Mutating a minibinder against EutR

The target is the AraC/XylS-type helix-turn-helix domain of EutR, a transcriptional activator from Salmonella typhimurium.

Target sequence: SRAREYVLENMSEPLTVLDLCNQLHVSRRTLQNAFHAILGIGPNAWLKRIRLNAVRRELISPWSQSATVKDAAMQWGFWHLGQFATDYQQLFAEKPSLTLHQ

Starting binder sequence: SEEEEEEEWEEFLRRLQRIEERGSPDASYEALAAARQFLRRREARGAAGEGIVSEVLLAVLRFFKREQEAQMRREQQ

Structure prediction before any mutation:
Amino acid sequence: SRAREYVLENMSEPLTVLDLCNQLHVSRRTLQNAFHAILGIGPNAWLKRIRLNAVRRELISPWSQSATVKDAAMQWGFWHLGQFATDYQQLFAEKPSLTLHQ
Amino acid sequence: SEEEEEEEWEEFLRRLQRIEERGSPDASYEALAAARQFLRRREARGAAGEGIVSEVLLAVLRFFKREQEAQMRREQQ
């Protein structure tokens, strides 16, 4: 809805590790140490999961402006579509084309 | 004052709890926005020392962990 679009627009580019450091007022080293200690993964891996979830939400939304897997993936910063499909399937246990055509 | 800072901290934690209970797909972005707003307020009065910054970081990361675990349980069921 409008509230969701406003939130995404105000955080308009996909979040980066630098963005997390700036927003939380911490160094990259501090952020990496905390991520590994608490989440068991690094901040880059966590951000990739966030972007994959965003692609999935777009693929299942009837209101999405993206008509293809390629368009949705590229919108969220995935330029290597083969690697994207592998990462997507690893996280969600289904191919992105299946998600789109359900 | 210390009492005001404690009340702000407790309000921030309640905000995170409400975001978590609401269950929005944008919960992680909302938690980051709440943390940014809290740190901006502390910065405006010169009260954003390393201790509180570390506590905000930990609170946000524990929130992310709970969201990740909740999502995994839904995907498995």

All structures and binding effects here are predicted by computation, not measured in a laboratory.

Does L57V, in the binder's third helix, leave less predicted affinity than the starting design has? Yes, it leaves less. Valine is shorter than leucine, but neither design can be placed reliably on the target, so contacts offer no explanation. The start remains the working design.

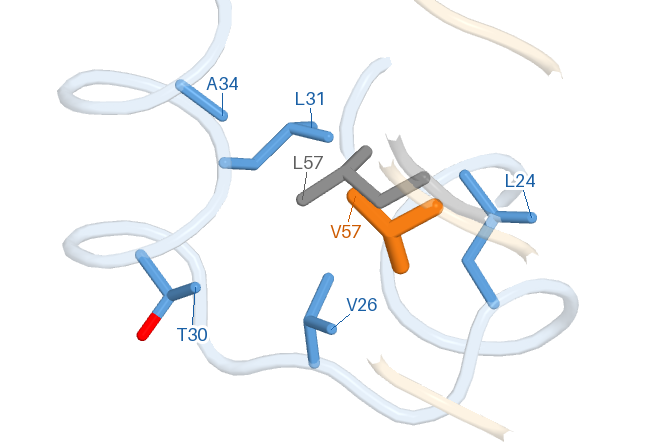
L57V near target L24, V26, T30, L31 and A34, with the old side chain gray, the new one orange and target residues blue. In every panel, a dashed line is a polar contact in that particular model; some don't hold up in repeat predictions, and the text doesn't count them.

Which is predicted to bind more strongly, the working design or Q71T, farther along that helix? The working design. Threonine shortens a polar side chain, but the binding position stays uncertain and the cause unknown.

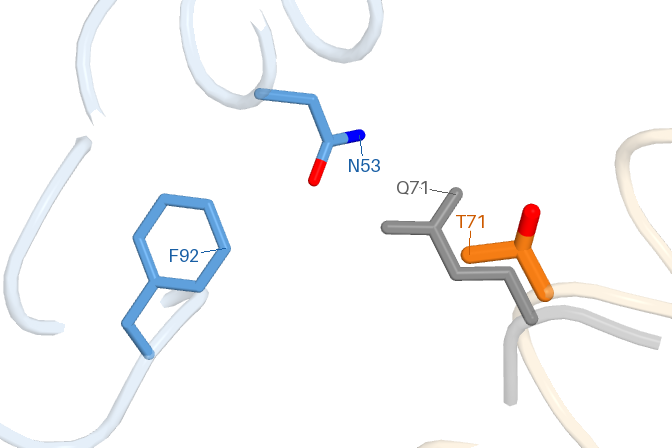
Q71T with target N53 and F92.

What do R36H in the second helix and L61F in the third do to predicted affinity? They lower it. Both introduce rings, and without a dependable model of the complex neither can be singled out.

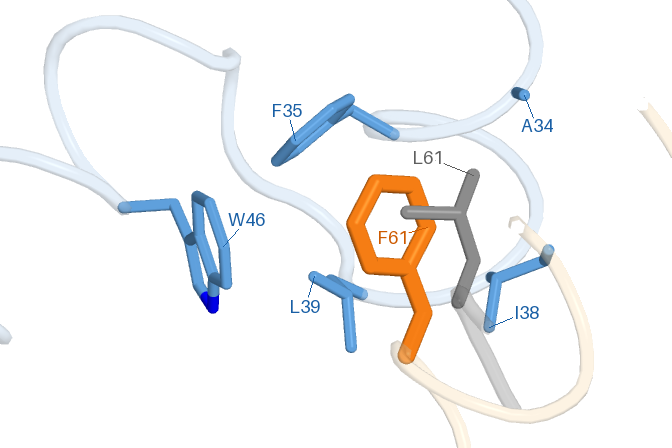
L61F with target A34, F35, I38, L39 and W46.

Does the third-helix pair K65L and Q68F retain less predicted affinity than the working design? Yes. Two polar side chains become hydrophobic, yet the binder still finds no definite place on the target.

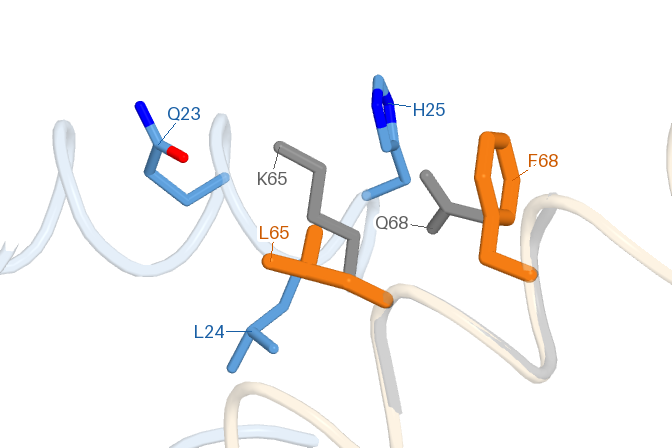
Q68F and K65L with target Q23, L24 and H25, the old binder overlaid on the new pose.

Rank L57W with Q71R against the working design: which looks stronger? The working design is predicted to bind better. Larger residues at these third-helix positions lose, as smaller ones did, again with no trustworthy contacts to say why.

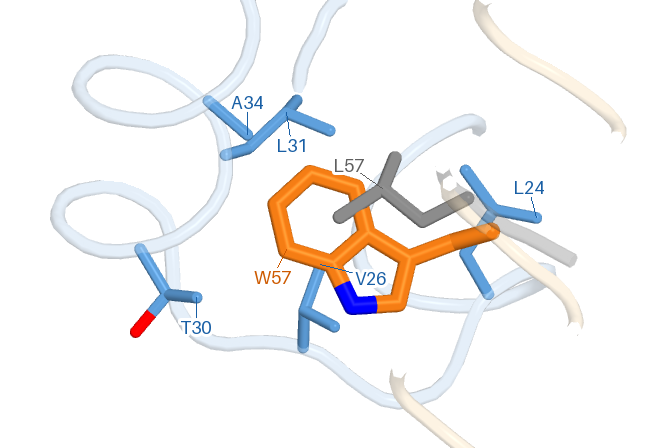
L57W with target L24, V26, T30, L31 and A34.

How does R62V, also in the third helix, affect computed affinity? It lowers it. A positive charge gives way to a small branched side chain, and the interface remains unresolved.

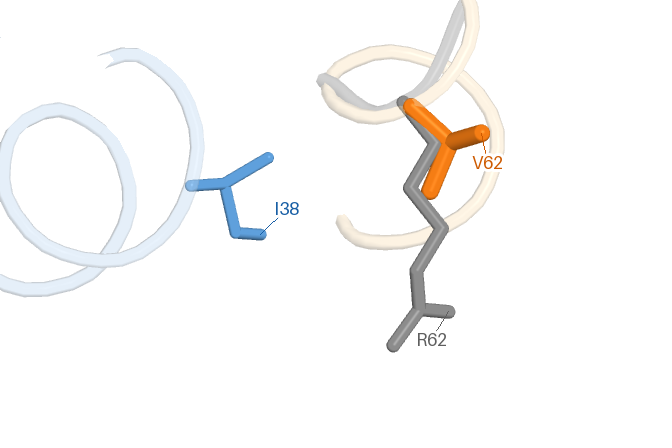
R62V with target I38.

Do L39F in the second helix and E75Q near the end of the third cost predicted affinity? No, they add to it, and the binder now takes a well-defined position. Its F39 rests against target L24 and H25, while its Q75 grazes target N53, L91 and F92. An aromatic ring plausibly suits the leucine and histidine, though this round cannot divide the credit. Both mutations enter the working design.

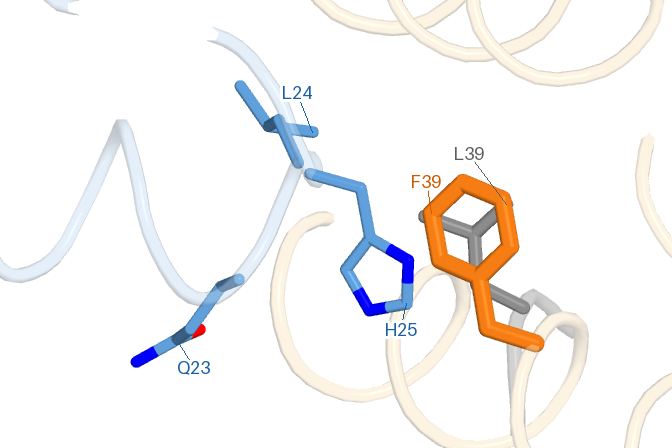
L39F with target Q23, L24 and H25.

Which is expected to bind more strongly, the working design or a variant with Y29W and F39I in the second helix? The working design, by a wide margin. Binder Y29 lay against target M11 and L15, and binder F39 against target L24 and H25, but the variant has no reliable placement. Tryptophan may be too bulky, or isoleucine a poor substitute for the flat ring.

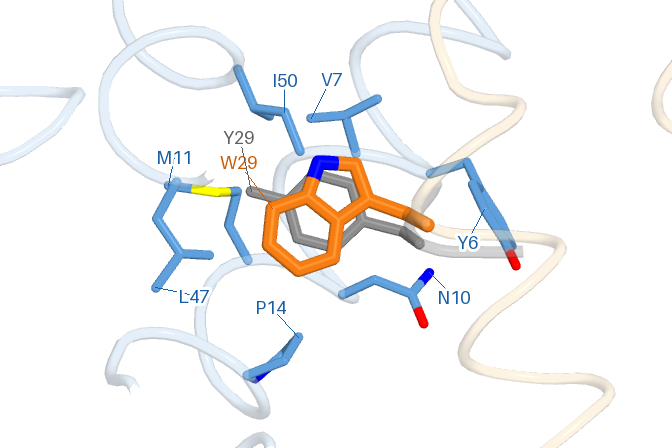
Y29W with target Y6, V7, N10, M11, P14, L47 and I50.

What do E2R in the first helix and A48I in the loop after the second do to predicted affinity? They raise it. Position 2 makes no lasting contact before or after, while the longer I48 brushes target H25, where alanine had no steady partner. That touch or the charge reversal might help, but the contacts explain little. Both mutations are kept.

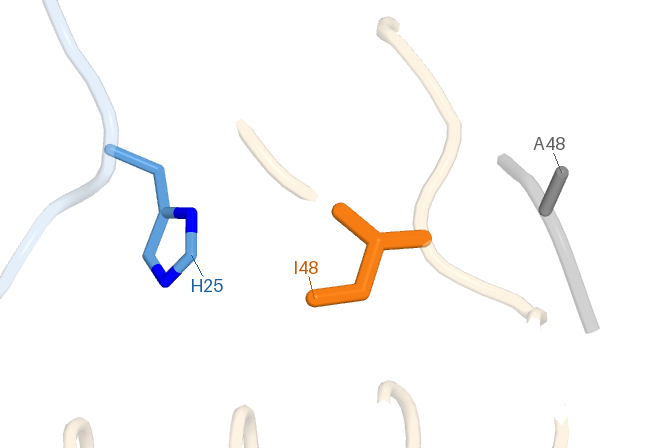
A48I with target H25.

Do I48V in that loop and F64L in the third helix leave less predicted affinity? Yes, far less, and the placement becomes uncertain. Binder I48 only skimmed target H25, whereas F64 nestled against target F35, L39 and W46. Removing a ring from that hydrophobic cluster seems the likelier cause, although neither mutation is tested alone.

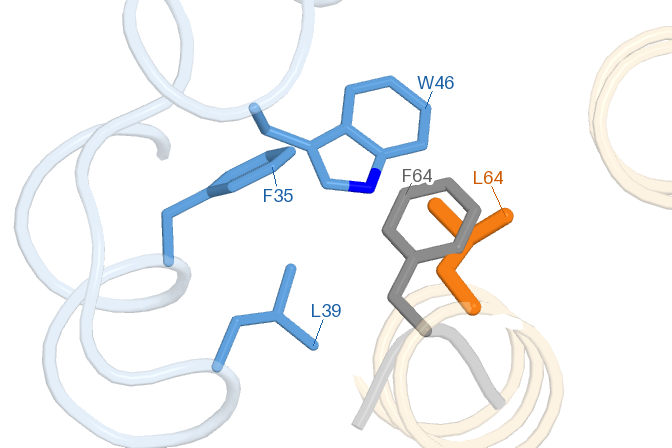
F64L with target F35, L39 and W46.

Rank A35M, in the second helix, against the working design: which binds more strongly in the model? The working design, by far. The alanine lightly touched target L24, and with methionine no clear binding position survives. There is probably too little room for a long side chain.

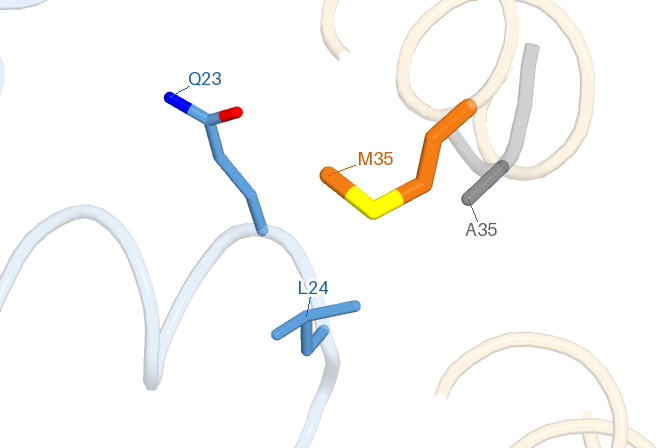
A35M with target Q23 and L24.

What does F39Q do to the binder's predicted affinity? It lowers it. Glutamine keeps the contact with target H25 but gives up the one with target L24. A new hydrogen bond from binder E43 to target H25 apparently cannot compensate, which suggests that the ring's hydrophobic contact matters.

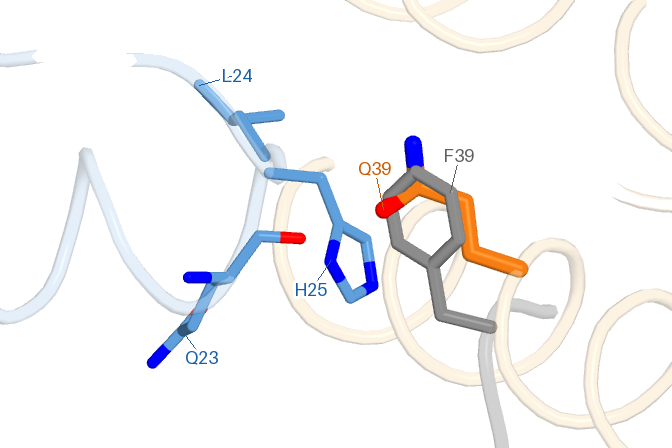
F39Q with target Q23, L24 and H25.

Does combining P25E, in the loop before the second helix, with L61I in the third leave less predicted affinity? Yes, much less. Binder P25 leaned on target R57 and binder L61 on target A34, F35 and I38, but the variant cannot be placed with confidence. The loop may miss proline's rigidity, or isoleucine's branch near the backbone may fit the patch poorly.

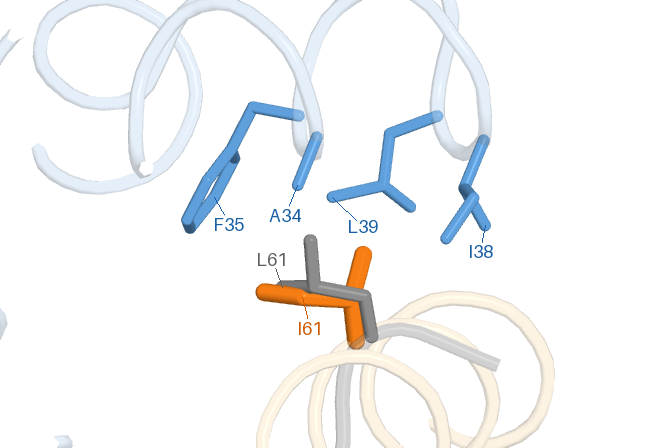
L61I with target A34, F35, I38 and L39.

Which looks stronger, the working design or L32Q in the second helix paired with V53I in the third? The working design is predicted to bind far better. Binder L32 sat among target L15, L20 and L24, and binder V53 against target H25, an arrangement no longer reliably found. A polar amide among leucines is a likely penalty, though the larger isoleucine could also crowd the histidine.

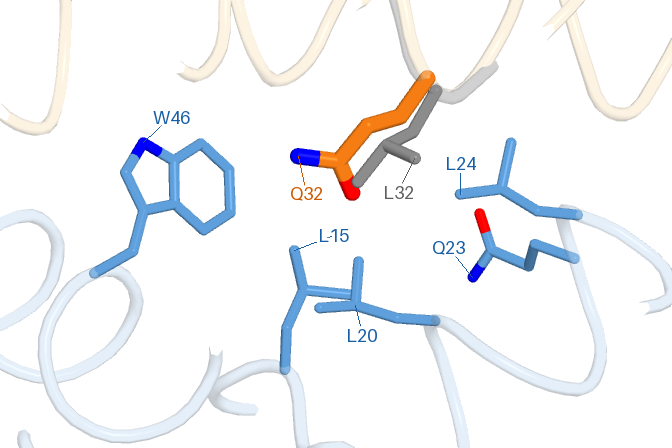
L32Q with target L15, L20, Q23, L24 and W46, the variant overlaid on the earlier design's pose.

What does L57E do to computed affinity? It lowers it sharply. The leucine covered target A34, and with glutamate the binder loses its defined position. Burying a charge against a nonpolar surface is probably costly. Since valine and tryptophan also lost in earlier rounds, leucine's size may matter too.

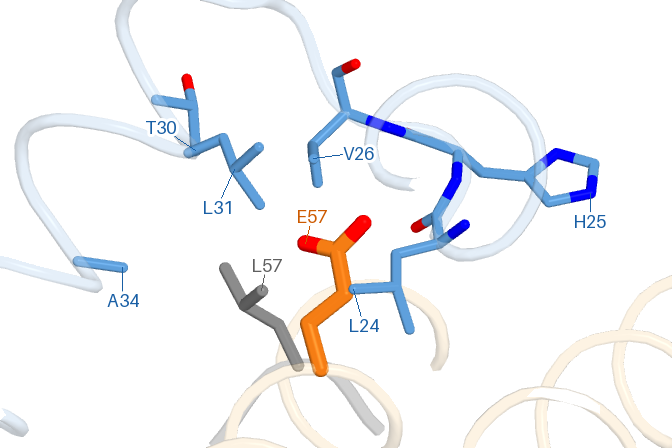
L57E with target L24, H25, V26, T30, L31 and A34.

Does Q68I, in the third helix, retain less predicted affinity than the working design? No, it holds far more. Binder Q68 hydrogen-bonded to target R49, and isoleucine lies against that arginine instead. Binder Q71 now hydrogen-bonds to target R49, and binder Q75 to the backbone of target L91. Isoleucine plausibly covers the arginine's hydrocarbon stem while leaving its charged tip to Q71. The earlier loss with phenylalanine here involved a different shape, a second mutation and an unsettled binder. Q68I joins the working design.

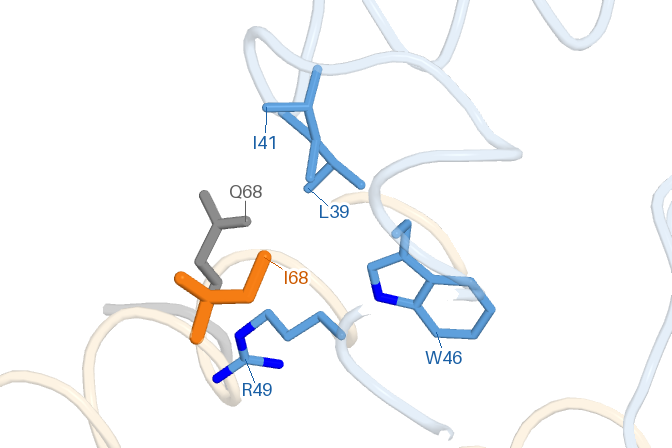
Q68I with target L39, I41, W46 and R49.

Rank L32F in the second helix with L58G in the third against the working design: which is expected to bind more strongly? The working design. Binder F32 keeps the leucine's contacts with target L20 and L24 and adds target Q23, but G58 only grazes target I38, where leucine sat firmly. Binder S28 and V60 lose touch with target W46 and L24 respectively, and binder R36 loses its hydrogen bond to target Q23. The ring may shift the binder, or glycine may loosen its helix.

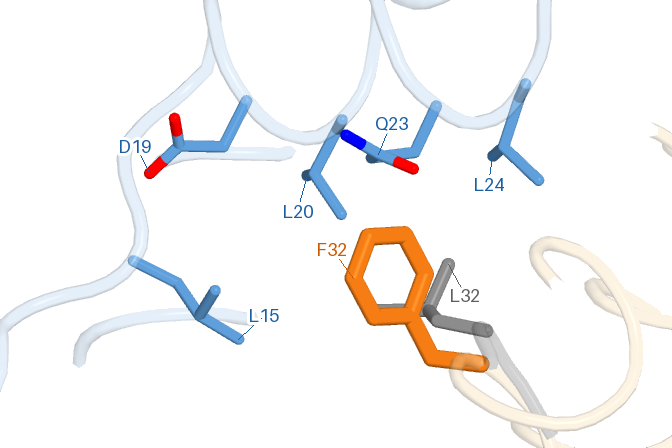
L32F with target L15, D19, L20, Q23 and L24.

The best design overall carries E2R, L39F, A48I, Q68I and E75Q. It is predicted to bind far better than the start, with a confidently modelled interface.

Final binder sequence: SREEEEEEWEEFLRRLQRIEERGSPDASYEALAAARQFFRRREARGAIGEGIVSEVLLAVLRFFKREIEAQMRRQQQ

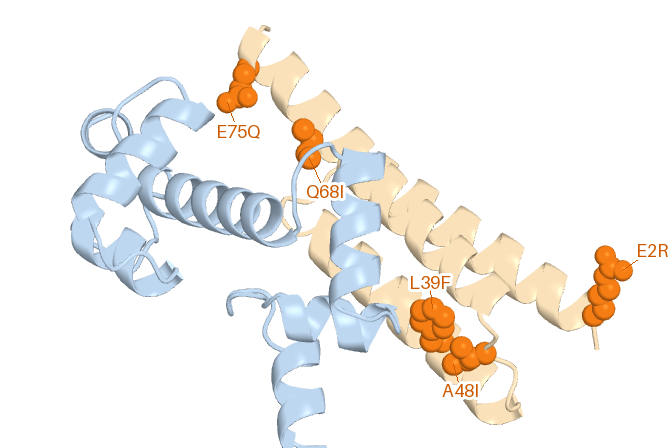
The final complex, with the target pale blue, the binder pale orange and side chains that differ from the start as orange spheres.

Against this target, the predictions favor closely fitted hydrophobic side chains on the binder's second and third helices. On the second, they favor Y29 against target L15 and I50, leucine at 32 against target L20 and L24, a small residue at 35, and phenylalanine at 39 against target L24 and H25. On the third, they favor leucines at 57, 58 and 61 over target A34, F35 and I38, and phenylalanine at 64 against target F35, L39 and W46. Several of these preferences rest on paired mutations and remain tentative.

Beside target R49, the predictions favor isoleucine at 68. Hydrogen bonds complete the modelled interface: binder R36 to target Q23, binder Q71 to target R49 and N53, and binder Q75 to the backbone of target L91. The predictions argue against bulk at 35, charge at 57 and a polar replacement at 39, and they suggest caution with even modest changes of shape in the hydrophobic contacts.